User: The target is a UTRA domain-containing protein from Gammaproteobacteria, possibly just one domain of it, and the binder is a 93-residue minibinder.

Target: RQVLAFEVMPAPPAIASLLRIKIDERIYFSRRVRYVDGKPLMLEDSYMPVKLFRNLSLSHLEGSKFDYIEKECGIIISGNYETLPPVLADKQLARSMNVPEQTPLLRLTSLSYSDSGEFLNYSGMFRNASEYQVDYHLRGVQAQSPLA

Starting binder: MLEIRISVEDGELKIFSHFPRPGRPPRFFFDPDGGFVYVVDNDGEVYRTPIEELTKITLDFSVTKDDDNSLTVPVTVILTDVDGNREVIRLTL

The predicted pose of the binder on its target:
């Protein structure tokens, strides 16, 4: 994964509402891209409260954020709310994903929460494909998510 | 109790997952001793399956743009049971 942006900023109002934090409370914003065969396959924006993750770094973002949350911060992730809204690529997204404007894409949003009920991460991911399949494995050997 | 709920609301597929161990769909493992998968279709019909009967949930998506720039997104939810049998639930966003 390549990190395109990593910033600390006051939470935008919509993000503060989603994360159930105070207006202007600080968040980490990050943007990451995954390439396959030199083409951008997935673009992910992520918002994480600073108060929960005070030592988040670029090297953590180049690896697994969820390993950082669970292994370094000791926070147990106990659930997610996800949506898959379809979107048409606007000018900026079209440029970032190297597709024509108005190309239909799928967006996956995710809001993770801890065992104490705190919201940990809100992310939006754009996938450069008009068809795809996602498997949720409930048993057996450990499986790897095609979205991760 | 472990719960997965899949529904369509306001033209979006919504997935709620609650599990006692780390991970997000689609990569989590969990103990099959309790919990349910709920799939709510476009007509409001609820399909309820105990998680211990399943090995896999597959979501298959396609997105097309119609002549009026509206989007059509057929979604197929496939529940695969422990014997390999499949139940297919068709949704549209």
């Amino acid at each position: 994964r390549q990190v395109l942006a990593f910033e600390v900023m006051p939470a935008p109002p919509a993000i503060a509402s989603l994360l159930r934090i105070k207006i202007d409370e600080r968040i980490y914003f990050s943007r990451r891209v995954r390439y396959v065969d030199g083409k951008p396959l997935m673009l992910e924006d992520s918002y994480m409260p600073v108060k929960l993750f005070r030592n988040l770094s670029l090297s953590h973002l180049e690896g697994s954020k969820f390993d950082y949350i669970e292994k370094e911060c000791g926070i147990i992730i106990s659930g997610n709310y996800e949506t898959l809204p379809p979107v048409l690529a606007d000018k900026q997204l079209a440029r970032s994903m190297n597709v024509p404007e108005q190309t239909p894409l799928l967006r996956l949003t995710s809001l993770s929460y801890s065992d104490s009920g705190e919201f940990l991460n809100y992310s939006g991911m754009f996938r450069n494909a008009s068809e795809y399949q996602v498997d949720y494995h409930l048993r057996g050997v450990q499986a790897q998510s095609p979205l991760a | 109790m472990l719960e997965i709920r899949i529904s369509v609301e306001d033209g979006e597929l919504k997935i709620f997952s609650h599990f006692p161990r780390p991970g997000r769909p689609p990569r989590f493992f969990f103990d099959p001793d309790g919990g349910f998968v709920y799939v709510v279709d476009n007509d409001g019909e609820v399909y309820r399956t105990p998680i211990e009967e399943l090995t896999k949930i597959t979501l298959d998506f396609s997105v097309t743009k119609d002549d009026d720039n509206s989007l059509t997104v057929p979604v197929t939810v496939i529940l695969t049971d422990v014997d390999g049998n499949r139940e297919v639930i068709r949704l549209t966003l």

How does the binder sit?

Expert: All structures and binding effects here are computed, and no binder has been made or tested. Binder strand 2 pairs through backbone hydrogen bonds with the target from Ser78 to Leu84, and strand 5 does likewise from Ser130 to Leu138. Binder Leu71, on strand 6, rests against target Pro86, Val87 and Leu88. Each trial is compared with the incumbent, the best design so far.

User: Imagine mutating Lys14 to Tyr and Phe19 to Ile, both on strand 2. How does affinity compare?

Expert: Predicted affinity is lower. Binder Tyr14 settles against target Thr83, which the lysine only grazes. Binder Ile19 keeps its backbone bond to target Ser78 but loses the ring's packing on Ser78 and Gly79. That may be the cost, though neither mutation is isolated.

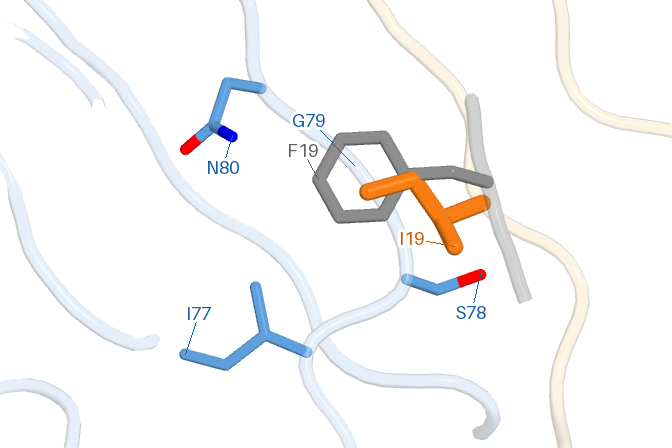
Phe19 to Ile near target Ser78 and Gly79, with the old side chain gray, the new one orange and target residues blue. Dashes in these pictures mark polar contacts in a single prediction; only those that persist from model to model count as bonds in the text.

User: What follows from Phe16 to Tyr on strand 2 with Leu71 to His?

Expert: Decline, and a large predicted one. In the incumbent, Phe16 lies against target Tyr81 and Tyr113, and Leu71 covers a nonpolar target patch. The variant has no reliable modelled placement, so its contacts are unknown. Added polarity at either site could be responsible.

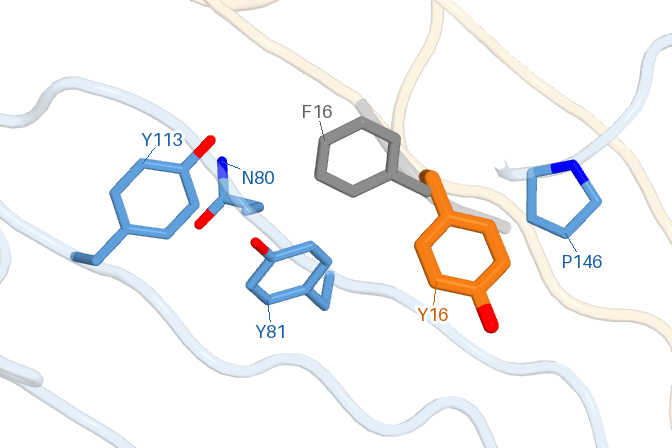
Phe16 to Tyr near target Tyr81 and Tyr113.

User: Does His18 to Gln, on strand 2, bind more strongly or more weakly?

Expert: More weakly, by prediction. Binder His18 hydrogen-bonds to the target's Ser78 backbone and to Tyr113, which it also leans on. Glutamine hardly reaches either, and binder Phe16 loses Tyr113 too. The rigid ring probably combines bonding and packing in a way a flexible amide cannot.

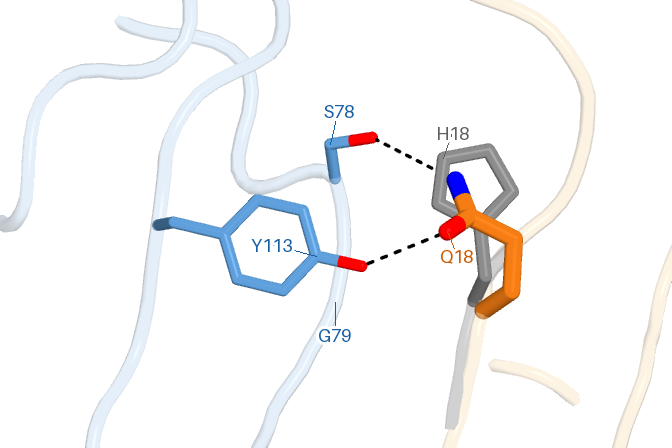
His18 to Gln near target Ser78 and Tyr113.

User: Claim: the loop mutations Arg24 to Ile and Phe30 to Ala improve binding. Do you agree?

Expert: No, predicted binding is about equal. Binder Arg24 touches target Phe66, while isoleucine finds no lasting partner. Binder position 30 only brushes target Leu138 with either side chain. Both seem peripheral in this design.

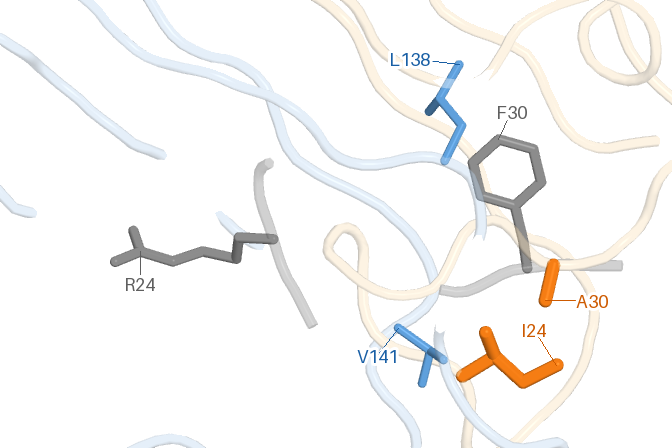
Arg24 to Ile and Phe30 to Ala, with the old binder overlaid on the new pose and target Leu138 and Val141 drawn.

User: Say we mutate Phe16 to Ala and, on strand 5, Val63 to Asn. Gain, loss or no real change?

Expert: A large predicted loss, with no trustworthy bound arrangement. Alanine removes the ring that meets target Tyr81 and Tyr113. Asparagine puts a polar amide where valine nestles among target Pro86, Pro104 and Leu106. Either could hurt.

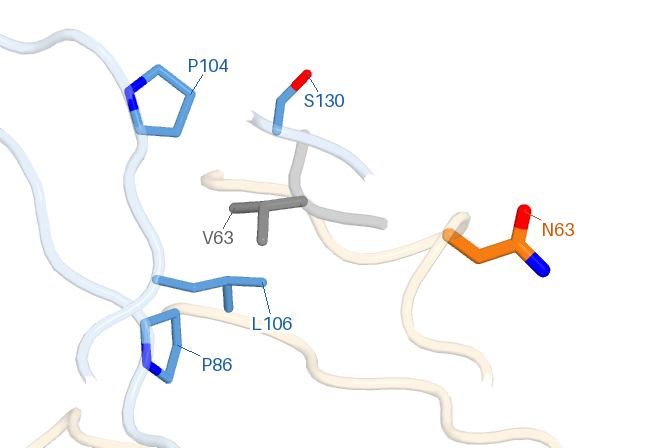
Val63 to Asn, overlaid on the incumbent's pose, near target Pro86, Pro104 and Leu106.

User: Better, worse or tie for Phe28 to Leu, in a loop, with Leu71 to Gly?

Expert: Much worse in the prediction, and the placement is uncertain. Binder Phe28 originally touches target Leu138. Glycine at 71 removes the side chain covering target Pro86 to Leu88 and may loosen the strand, but the two effects cannot be separated.

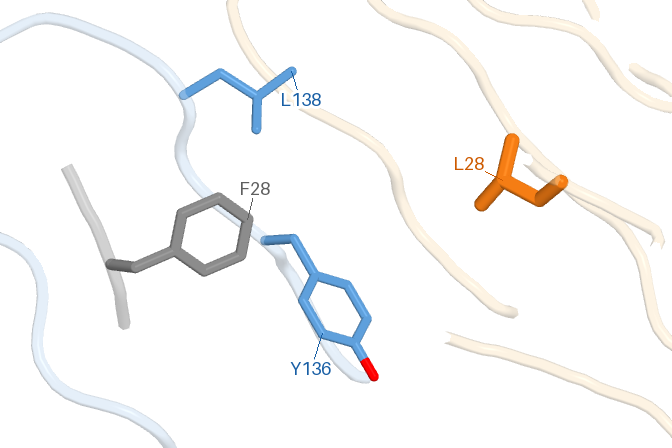
Phe28 to Leu, overlaid on the incumbent's pose, near target Tyr136 and Leu138.

User: If the only difference is Leu54 to Met, in the loop before strand 5, how does affinity compare?

Expert: It is predicted to be roughly unchanged. Like leucine, methionine rests on target Leu138, and its backbone still bonds to target Arg139. The swap appears to preserve the local fit.

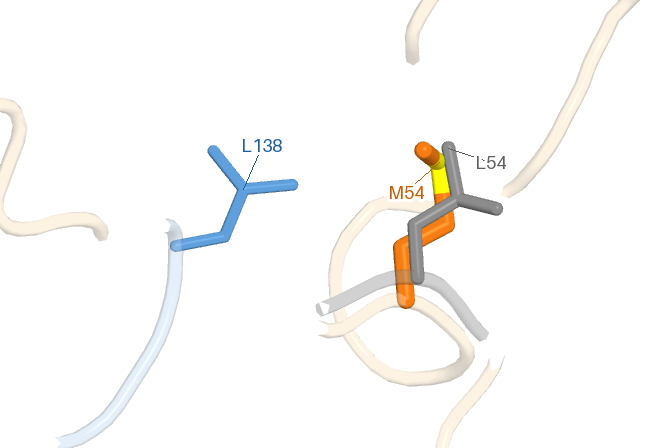
Leu54 to Met beside target Leu138.

User: What is the effect of Leu59 to Tyr on strand 5?

Expert: None, as modelled. Tyrosine keeps the backbone bond to target Val134 and the packing on Tyr136, and adds packing on Val134. Binder Ile4 also reaches target Tyr136. However, binder Leu54 loses its bond to target Arg139, and binder Asp60 nears the similarly negative target Glu131. These shifts may cancel.

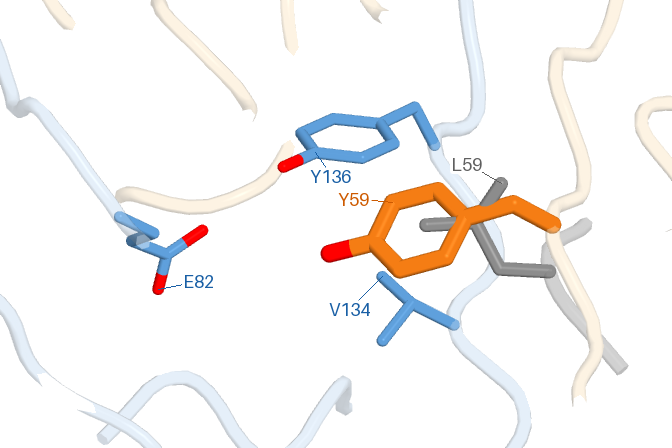
Leu59 to Tyr near target Val134 and Tyr136.

User: Is Leu13 to Met, on strand 2, with Leu54 to Gln stronger or weaker?

Expert: Neither, it is predicted to be on par. Binder Met13 preserves the backbone bond and packing with target Leu84. Binder Gln54 largely lets go of target Leu138 and Arg139, while binder Glu12 picks up target Thr83. Position 54 looks tolerant.

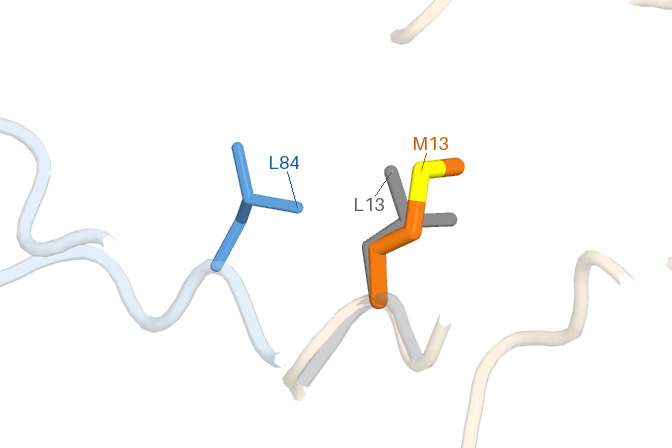
Leu13 to Met beside target Leu84.

User: Claim: the loop mutation Phe29 to Tyr makes a better binder. Agree?

Expert: Disagree, the prediction is about equal. Phenylalanine spans target Gly140, Val141 and Gln142, whereas tyrosine keeps only Gly140. Binder Val82 also leaves target Arg139. These contacts seem to contribute little.

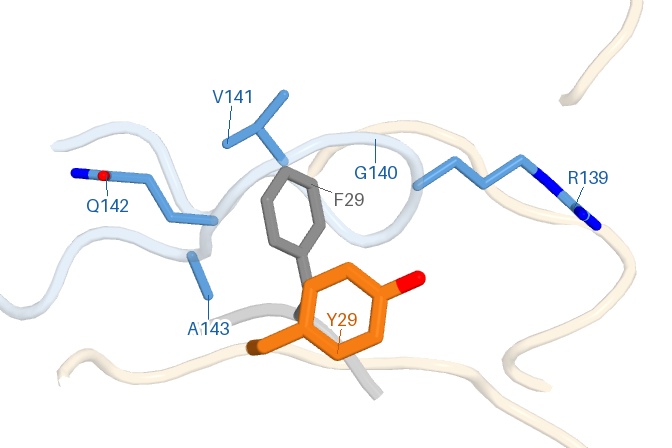
Phe29 to Tyr along target Arg139 to Ala143.

User: Say we make Phe16 to Gln alone. Gain, loss or no real change?

Expert: A predicted loss. Glutamine still touches target Tyr81 but no longer Tyr113, suggesting that phenylalanine's broad, nonpolar ring suits this pair of tyrosines. The drop is smaller than in the double mutants at position 16, though their substitutions differ.

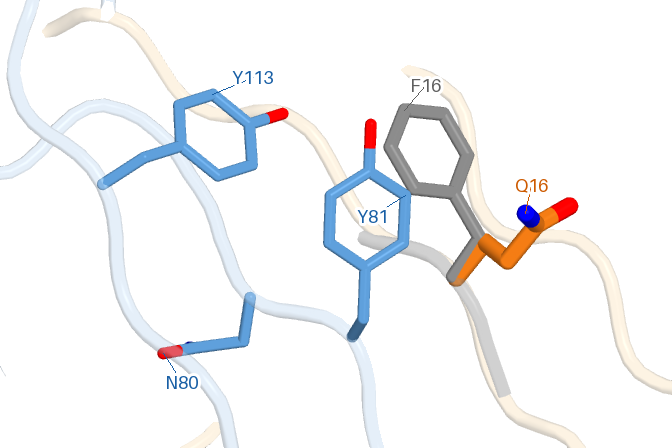
Phe16 to Gln near target Tyr81 and Tyr113.

User: How would you tag Leu71 to Pro: better, worse or tie?

Expert: Worse, by a wide predicted margin. Proline still meets target Pro86, Val87 and Leu88, so the contacts do not explain it. Lacking a backbone NH, it may distort strand 6. Every variant that replaces Leu71 fares badly, but only this one isolates the position.

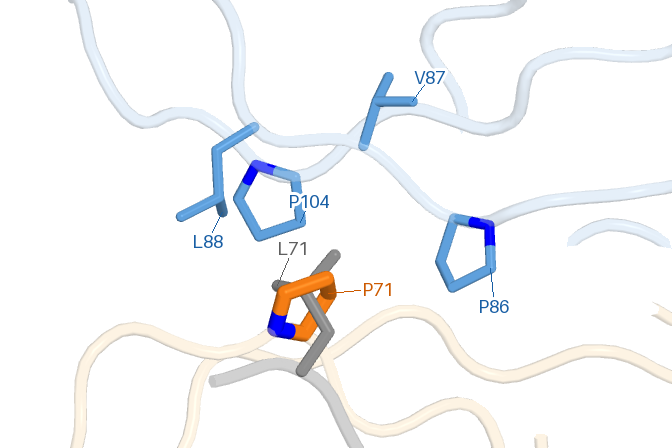
Leu71 to Pro near target Pro86, Val87 and Leu88.

User: Imagine Arg24 to Ala by itself. How does affinity compare?

Expert: Predicted affinity is comparable. The contact with target Phe66 disappears, and binder Thr55 gains one with target Arg139. As the isoleucine variant also suggests, this arginine seems dispensable.

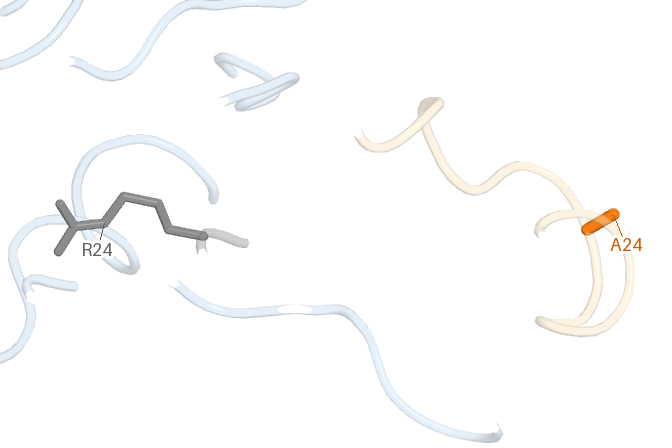
Arg24 to Ala, with the old binder overlaid on the new pose and no target residue near enough to draw.

User: What comes of Ile51 to Val, in a loop, with Ser62 to Lys on strand 5?

Expert: Improvement, as predicted, making this the new incumbent. Binder Ile51 only skims target Leu138 and Arg139, but Val51 forms a backbone bond to Arg139. Binder Lys62 lies against target Glu131, as serine does. Its positive charge may complement that glutamate and offset binder Asp60, now also close by. Neither mutation can take sole credit.

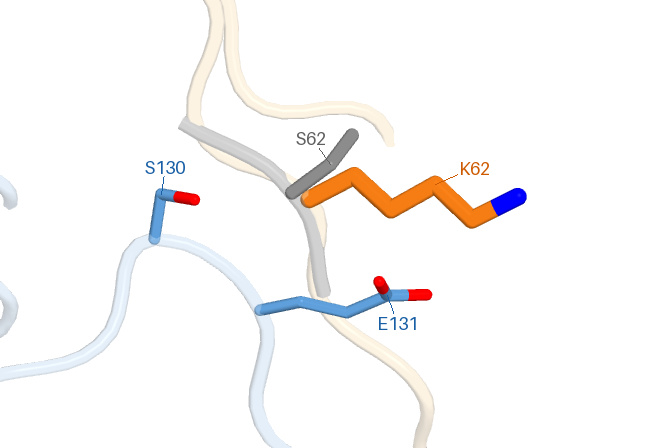
Ser62 to Lys near target Ser130 and Glu131.

User: On that new incumbent, is Phe61 to Val, on strand 5, stronger or weaker?

Expert: Stronger in the prediction, so it is carried forward. Valine keeps the backbone bond to target Tyr132 and trades packing on Leu84 and Tyr132 for Leu106. Binder Phe28 gains target Val134 and Tyr136, and binder Glu12 moves from target Pro85 to Thr83. Binder Leu13 loses its backbone bond to target Leu84, and binder Leu59 leaves target Tyr136. A compact, strand-favoring side chain may let the interface settle better overall.

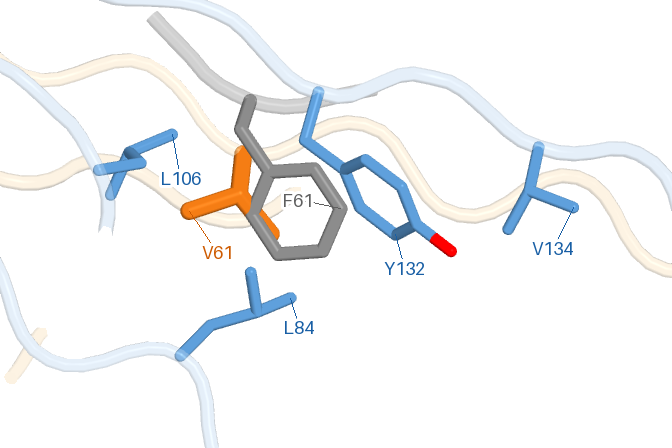
Phe61 to Val among target Leu84, Leu106 and Tyr132.

User: Claim: Leu93 to Pro, at the binder's C-terminus, improves binding. Agree?

Expert: Disagree, predicted binding is about the same, and the incumbent stays. Leucine scarcely meets target Leu84 and Pro86, and proline makes no persistent contact, so little seems at stake. Binder Glu12 gains a hydrogen bond to target Thr83 without evident benefit.

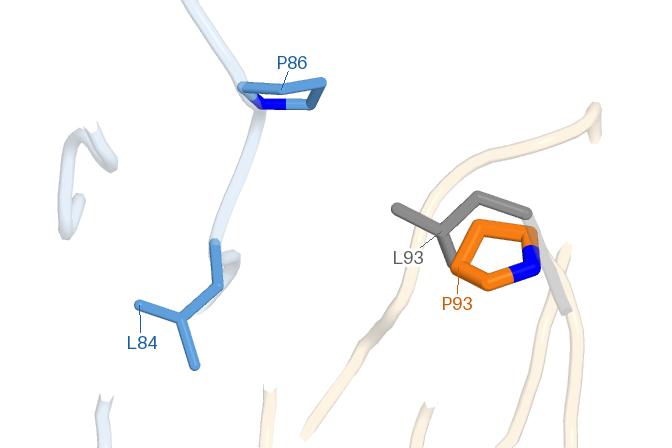
Leu93 to Pro near target Leu84 and Pro86.

User: Which design is best overall?

Expert: The one carrying Ile51 to Val, Phe61 to Val and Ser62 to Lys. It is predicted to bind far better than the start, with a confidently modelled interface.

Final binder: MLEIRISVEDGELKIFSHFPRPGRPPRFFFDPDGGFVYVVDNDGEVYRTPVEELTKITLDVKVTKDDDNSLTVPVTVILTDVDGNREVIRLTL

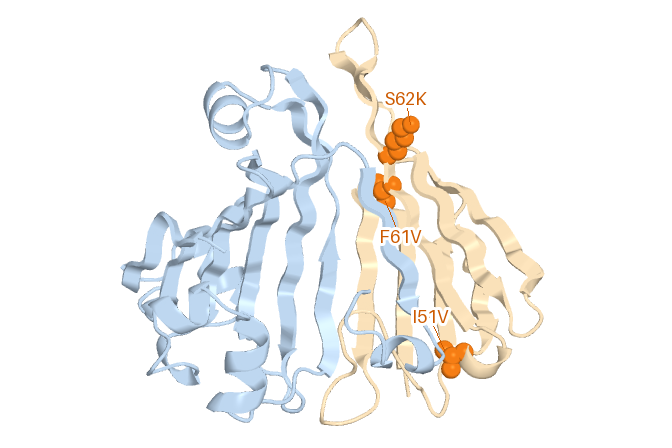
The final complex, with the target pale blue, the binder pale orange and side chains that differ from the start as orange spheres.

User: What does this target want from a binder?

Expert: The predictions favor two strands paired with the target's backbone, along Ser78 to Glu82 and Ser130 to Leu138. On binder strand 2, they favor Phe16 against target Tyr81 and Tyr113, His18 bonding to target Ser78 and Tyr113, and probably Phe19 over target Gly79.

On strand 5, they favor a compact Val61 against target Leu106 and, less certainly, a nonpolar Val63 by target Pro86 and Pro104. Binder Lys62 beside target Glu131 is supported only together with Val51. Binder Leu71 is worth keeping against target Pro86 and Leu88.

Binder positions 13, 24, 29, 30, 54, 59 and 93 tolerate the substitutions tried. The predictions argue against glutamine at 16 or 18, proline at 71 and, more tentatively, shrinking the nonpolar side chains at 16, 19 and 71 or making position 63 polar.